The target is a bacterial zeta toxin domain-containing protein: MPARAPKPRHPTVVVIAGPNGAGKSTAAPYLLKDALGILEFVNADQIAVGLSAYAPETVAFEAGRVMLQRLRTLASARVSFAFESTLASRSFALFLARCKAHGYQVHIYYVALPSAELAAQRVALRVKLGGHNIPPDDIARRFQRSLHNLFVLYLPLADRWRVLDNASGTLTSIASGTAHRTYIEDRDKWLNLQRLGQ

The starting binder is a nanobody, numbered sequentially along its chain: QVQLQESGGGLVQPGGSLRLSCAASGSGSSIHLMGWYRQPPGKQREWVATILDEGSTDYADSVKGRFAISRDNAKNTVYLQMNDLKPEDTAVYYCNAGYYGKQSWGQGTQVTVSS

This is the structural model for those sequences.
Amino acid sequence: MPARAPKPRHPTVVVIAGPNGAGKSTAAPYLLKDALGILEFVNADQIAVGLSAYAPETVAFEAGRVMLQRLRTLASARVSFAFESTLASRSFALFLARCKAHGYQVHIYYVALPSAELAAQRVALRVKLGGHNIPPDDIARRFQRSLHNLFVLYLPLADRWRVLDNASGTLTSIASGTAHRTYIEDRDKWLNLQRLGQ
Amino acid sequence: QVQLQESGGGLVQPGGSLRLSCAASGSGSSIHLMGWYRQPPGKQREWVATILDEGSTDYADSVKGRFAISRDNAKNTVYLQMNDLKPEDTAVYYCNAGYYGKQSWGQGTQVTVSS
């Protein structure tokens, strides 16, 4: 074990994930505060606002395309970076697999909520405070899809991962693991998330 | 728990072809993420190819254009067609499947490319 290496030999990609309304952007600084060498944080919602400040929802697919191109550029440069996504899309799976092939460590932090109903409540509050709106049917669909994809696509790709509950506004750990081991800290919440992602 | 069984390895001359298979059993449900890795003699295990259940694929640069990954979702089986084999392709080839927060690995199948 080379305890003398001052920098990681492998670049790291950190995914801050979770359904809409989970508080990913608020949680990200706390989750990343000890992540050495992260030079870039990429967020598709902020890209969409940059493309159309008045109606960012009208350019969401274009913002996603710009985001993925930016992530590929960072990965080619072997820069350590983080990005935020619901992971409702399957398209990041091959991207992360290729990052691993080029020596990246993949870390996933998933900020979970116990129900799609709470996610919708959180988005509605965000809209009242001037935030970006998402149609309620899309919130429920993306909530289920986000969890499903987490379990079947993204956790298997992670070198390290942690799932955190944010129902109270204070992050508490539900489970963590690697590609080989799962450590469950709150069994009831873990089972609930598994059920919801089916 | 998912069990993976590779087959199709063997000895082949340079320029030859082999087709590896890997069947997944024990899950009762579809495996969404499958792939191949290999471990050359004296080296670390390295990625070869990945395939998703909807058919999207990606390959390591060293095998792109020579290897083709495919799958049969009804059988939960992944294949690796290896063409134009070279001595540096000599390795133990491992099947990998990701399912429900876990990964599983096969025991490996030896591929030897030698005159």

All structures and binding effects here are computed predictions, not measurements.

What is the expected affinity change for the binder replacement L33R?

Prediction: A large decrease. In CDR1, L33 rests against target L157, and with arginine the complex cannot be modelled reliably. A long, charged side chain probably suits this hydrophobic spot poorly. The starting design remains the current lead.

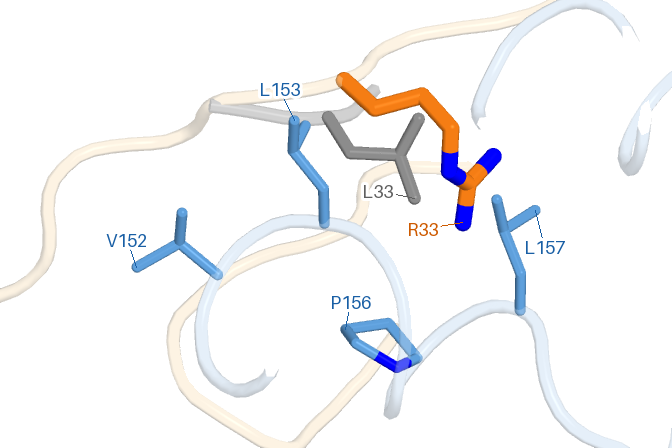
L33R near target V152, L153, P156 and L157, with the old side chain gray, the new one orange and target residues blue. Each close-up shows one of several predicted models, with close polar atoms joined by dashes; some don't hold up in repeat predictions, and the text doesn't count them.

Where does Y100H stand relative to the current lead in binding?

Prediction: About level, so the lead stays. The CDR3 tyrosine packs against target F151 and V152 and shares a backbone hydrogen bond with F151. Histidine only grazes F151, and binder Q103 loses its packing on target A179. These contacts may therefore be dispensable.

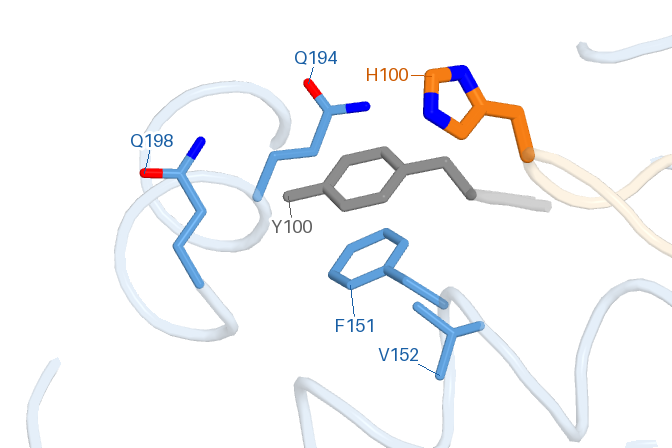
Y100H near target F151 and V152.

What is the verdict on T50M?

Prediction: Detrimental to binding. In CDR2, T50 sits against target L94. Methionine also reaches target A97 and L157, but binder Y100 stops packing on target F151. The longer side chain may nudge the binder out of position despite its added reach.

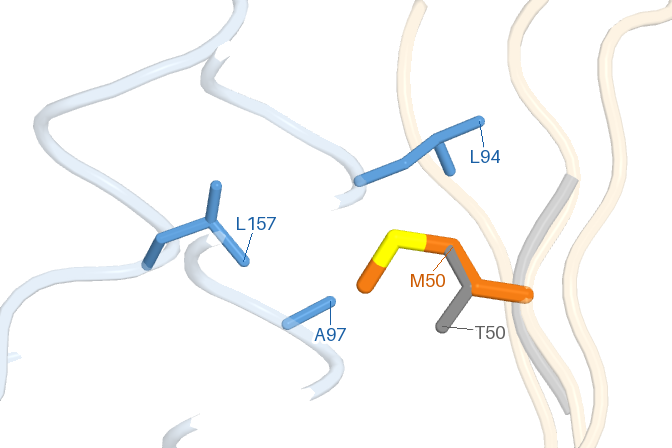
T50M near target L94, A97 and L157.

Does L52F leave binding better or worse than in the current lead?

Prediction: Much worse. This CDR2 leucine lies against A93 and L94 on a target helix, and the phenylalanine candidate finds no dependable placement. The side chain is still hydrophobic, so the rigid ring's size or shape is the likely problem.

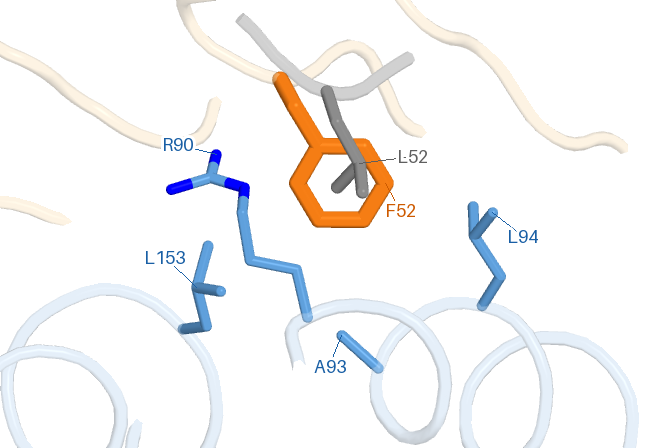
L52F near target R90, A93, L94 and L153.

Does a candidate combining L52F, Y99K, Y100F and Q103E bind more tightly than the current lead?

Prediction: No, far less tightly. No reliable complex emerges. In the lead's CDR3, Y99 brushes target F151 and P156, Y100 packs on F151 and V152, and Q103 lies against P156 and A179, hydrogen-bonding to the P156 backbone. L52F alone is similarly damaging, so little can be learned about the other replacements.

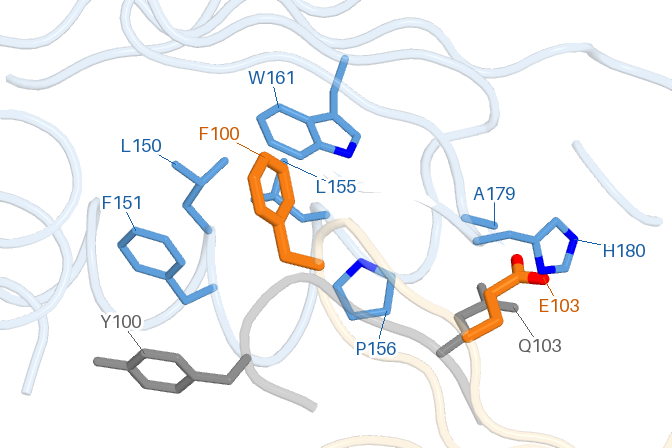
Y100F and Q103E, laid onto the earlier design's pose, near target F151, P156 and A179.

What affinity change is expected from D58N?

Prediction: A large decrease. In CDR2, D58 packs against target L94 and forms a salt bridge with target R98. With asparagine, the binder's placement becomes uncertain. Since the shape is nearly unchanged, the negative charge appears to be what matters.

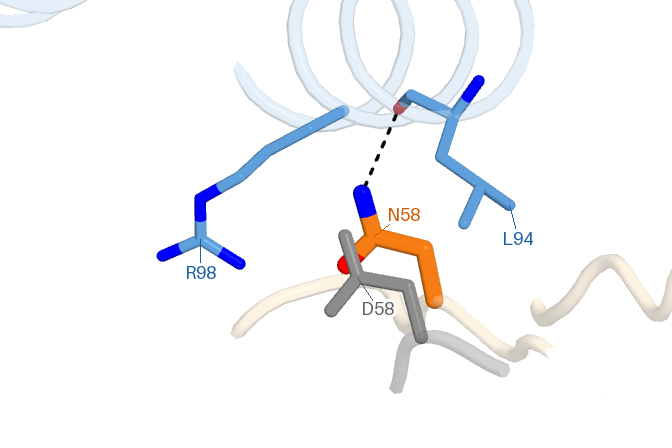
D58N near target L94 and R98.

Where does G98R stand against the current lead in binding?

Prediction: Ahead, and it becomes the lead. The CDR3 glycine only skims target V152 and P156, while the arginine lies near target K100, a like charge. Binder W47 gains packing on target H102, and binder E54 on target R90. Meanwhile, binder D61 loses its salt bridge to target R98, and binder Y100 loses its packing and hydrogen bond with target F151. The arginine's own contacts do not explain the gain, which may come from the binder settling differently.

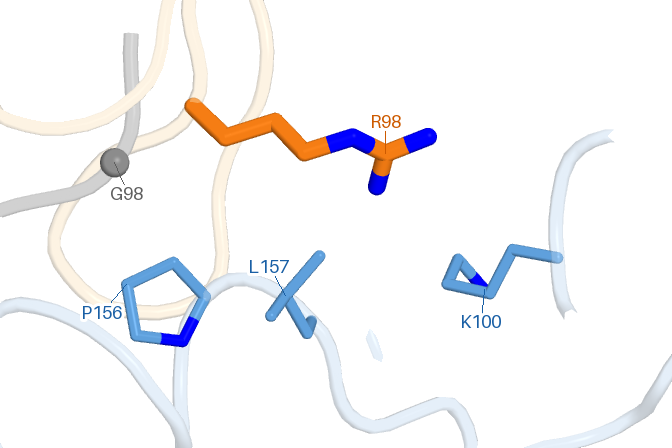
G98R near target K100, P156 and L157.

What is the verdict on Y100D?

Prediction: Strongly detrimental to binding. Binder Y100 now only grazes target F151 and P156, and aspartate keeps just the light touch on P156. So small a contact change hardly explains the drop, though a negative charge may be unwelcome beside these nonpolar residues.

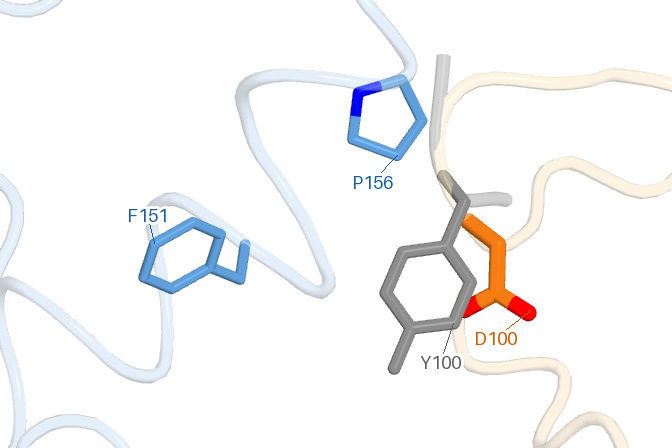
Y100D near target F151 and P156.

Is binding better or worse with Y100A than in the current lead?

Prediction: Worse, though less so than with aspartate. Alanine likewise loses the faint contact with target F151 and still brushes P156. The milder loss fits an extra penalty for charge, but the contacts leave alanine's own cost unexplained.

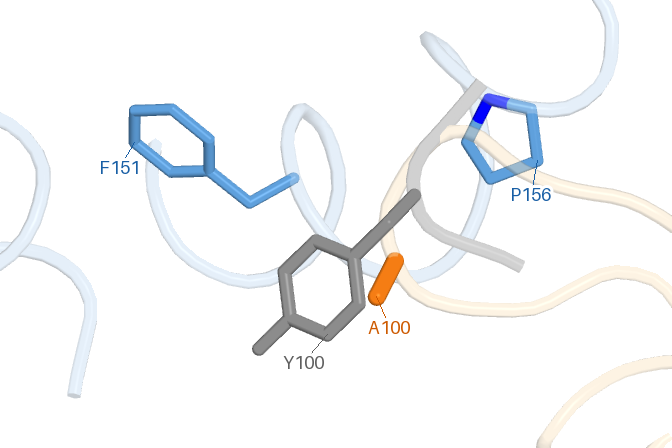
Y100A near target F151 and P156.

Do L52F, T57D, Y100H and G101L together give tighter binding than the current lead?

Prediction: No, far weaker. The complex cannot be modelled with confidence. In the lead, T57 of CDR2 skims target L94, Y100 skims F151 and P156, and G101 of CDR3 skims the target loop at A179 and H180. L52F again disturbs a well-packed position and could account for the loss, leaving the others unjudged.

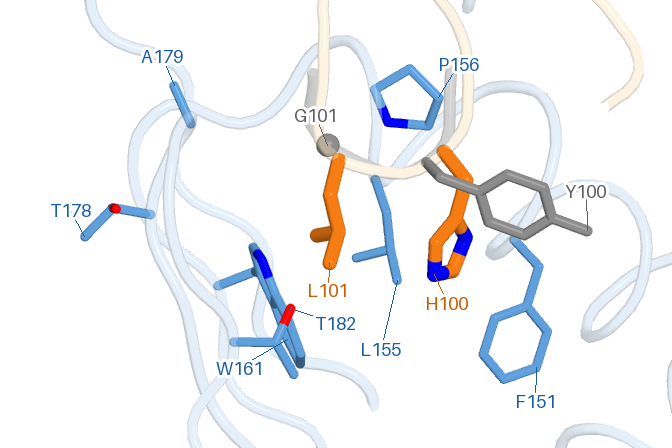
G101L and Y100H, laid onto the earlier design's pose, near target F151, P156 and A179.

What is the expected affinity change for H32P, L33V, D53I and R98A together?

Prediction: A large decrease. In CDR1, proline packs on target P156 where histidine met V152, and valine keeps target L157 but loses L153. In CDR2, isoleucine gives up the salt bridge from D53 to target R90. Alanine removes the binder's charge near target K100 and only brushes P156. Binder L52 gains target L153, while binder T50 loses L94. The broken salt bridge is a plausible cause, but this candidate cannot isolate it.

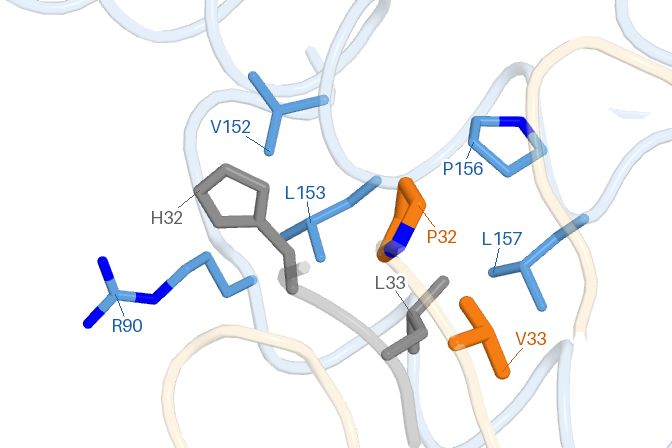
L33V and H32P near target V152, L153, P156 and L157.

Where does a candidate with T50I, L52D, E54N and Y59R stand relative to the current lead?

Prediction: Far behind in binding. No trustworthy arrangement is found. In the lead, T50 and L52 cover target L94, E54 forms a salt bridge with target R90, and Y59 makes a backbone hydrogen bond to target R98. Putting a charge on the hydrophobic patch while removing one beside R90 could both hurt, though their effects cannot be separated.

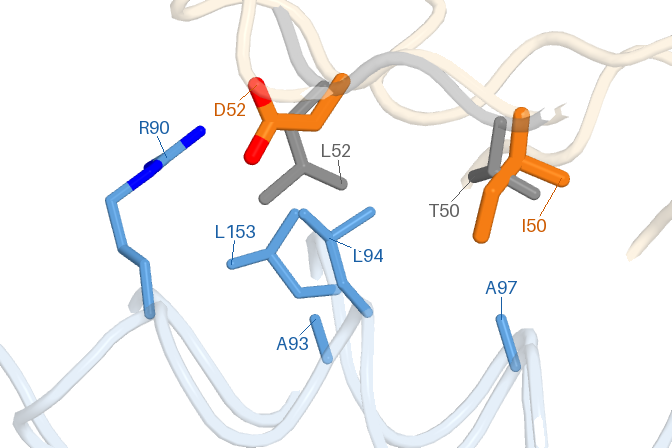
L52D and T50I near target A93, L94 and A97.

What is the verdict on D53I alone?

Prediction: Strongly detrimental to binding. The salt bridge to target R90 gives way to glancing contacts with target V152 and L153. Binder T50 loses target L94, and new packing by binder S56 on L94 and binder R98 on target K100 does not compensate. This suggests that the acid at position 53 is an anchor.

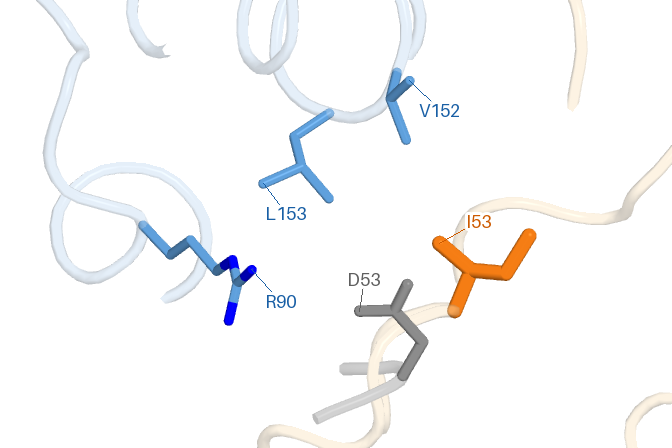
D53I near target R90, V152 and L153.

Do L33F, T57I, Y59E and R98N together leave binding better or worse than in the current lead?

Prediction: Much worse. The candidate has no dependable placement. In the lead, L33 fits against target L153 and L157, T57 grazes target L94, and the backbone of Y59 bonds to target R98. Crowding at position 33 or losing the binder's helpful arginine near target K100 might be responsible, but no single cause is established.

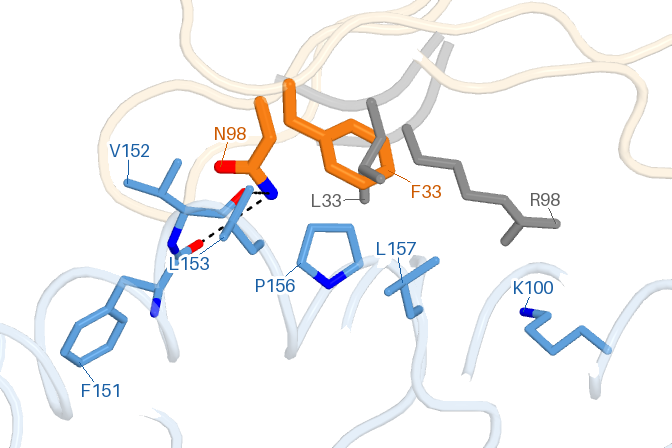
L33F and R98N near target K100, L153 and L157.

Does G101S bind more tightly than the current lead?

Prediction: Yes, more tightly, so it joins G98R in the lead. The glycine skims target A179 and H180, whereas serine lightly touches the whole stretch from T178 to T182. A small polar side chain may help CDR3 settle along this strand and loop, although such faint contacts are only a partial explanation.

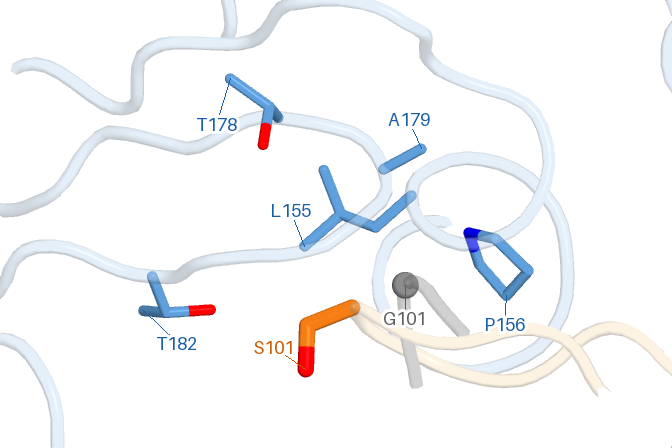
G101S near target T178, A179 and T182.

What affinity change is expected from H32G, L33I, E54D and Y100G together?

Prediction: An increase, and all are carried forward. G32 only brushes target V152 and L153, where histidine packed on V152. I33 keeps target L153 and L157 while letting go of P156, and D54 preserves the packing and salt bridge with target R90. G100 gives up the packing that tyrosine has by now made on target L155, keeping only light contacts.

Binder R98 gains a hydrogen bond to the backbone of target P156, while binder K102 loses its backbone bond with target A179. The glycines may let the loops settle more comfortably, but no replacement can be credited alone.

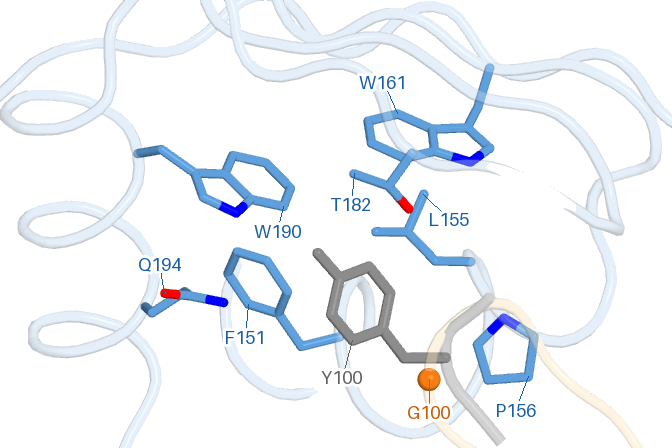
Y100G near target F151, L155 and P156.

Where does a candidate with I33M, D53Q, D58W and G100I stand against the current lead?

Prediction: Far behind in binding. No reliable complex is obtained. The replacements remove the acids that pair with target R90 and R98, alter the side chain against target L153 and L157, and add bulk beside target F151 and P156. Earlier single replacements at 53 and 58 make the lost acids the likeliest cause.

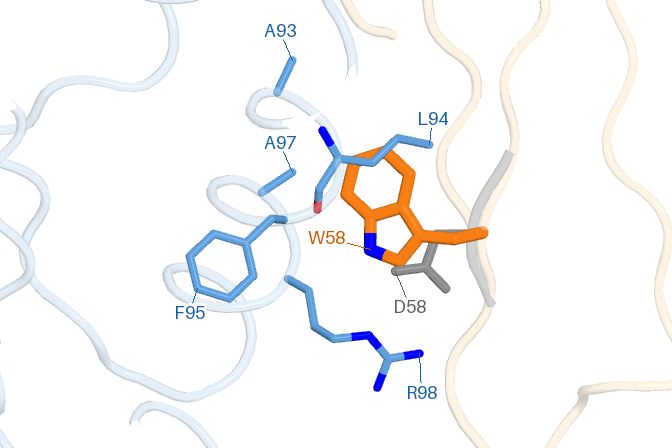
D58W, laid onto the earlier design's pose, near target L94, A97 and R98.

What is the verdict on G32V?

Prediction: Detrimental to binding. Valine turns glycine's light touch on target V152 into real packing. Binder L52 shifts from target A93 toward L153, and binder D58 gains packing on target L94. Added contact again brings no benefit, perhaps because the branched side chain displaces neighboring CDR2.

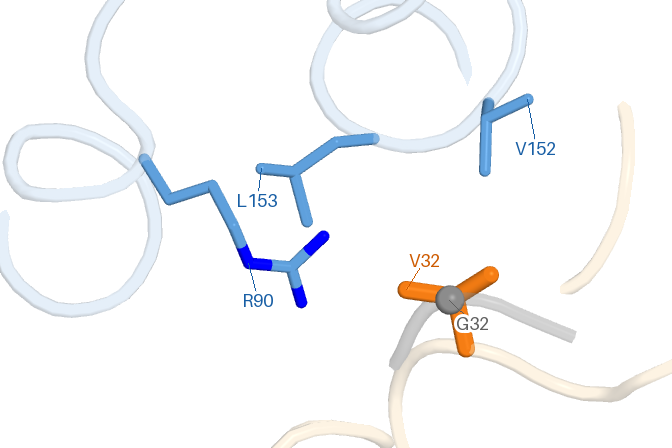
G32V near target R90, V152 and L153.

The best design carries H32G, L33I, E54D, G98R, Y100G and G101S. It has a confidently modelled interface and is predicted to bind far better than the start.

Its sequence is: QVQLQESGGGLVQPGGSLRLSCAASGSGSSIGIMGWYRQPPGKQREWVATILDDGSTDYADSVKGRFAISRDNAKNTVYLQMNDLKPEDTAVYYCNARYGSKQSWGQGTQVTVSS

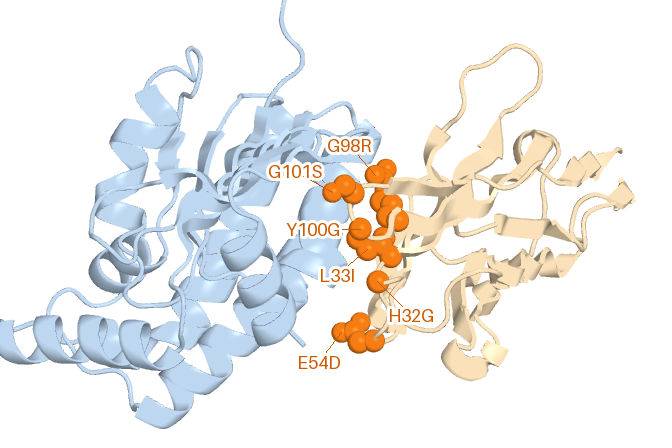
The final complex, with the target pale blue, the binder pale orange and side chains that differ from the start as orange spheres.

The predictions favor a binder that covers the target's hydrophobic helical surface and pairs acids with the arginines beside it. Binder D53 and D54 meet target R90, while binder D58 and the backbone of Y59 meet target R98. The evidence for needing negative charge is strongest at 53 and 58.

For packing, they favor moderate size: leucine or isoleucine at binder position 33 against target L153 and L157, threonine at 50 against L94, and leucine at 52 against A93 and L94. Framework W47 adds packing on target R98, A101 and H102. In CDR3, arginine at 98, which ends up bonded to the backbone of target P156, and serine at 101 are each favored over glycine. Glycine beats valine at 32, while glycine at 100 is supported only in combination.

The predictions argue against neutralizing D53 or D58, placing arginine at 33 or aspartate or alanine at 100, and enlarging positions 50 or 52 merely to gain contact.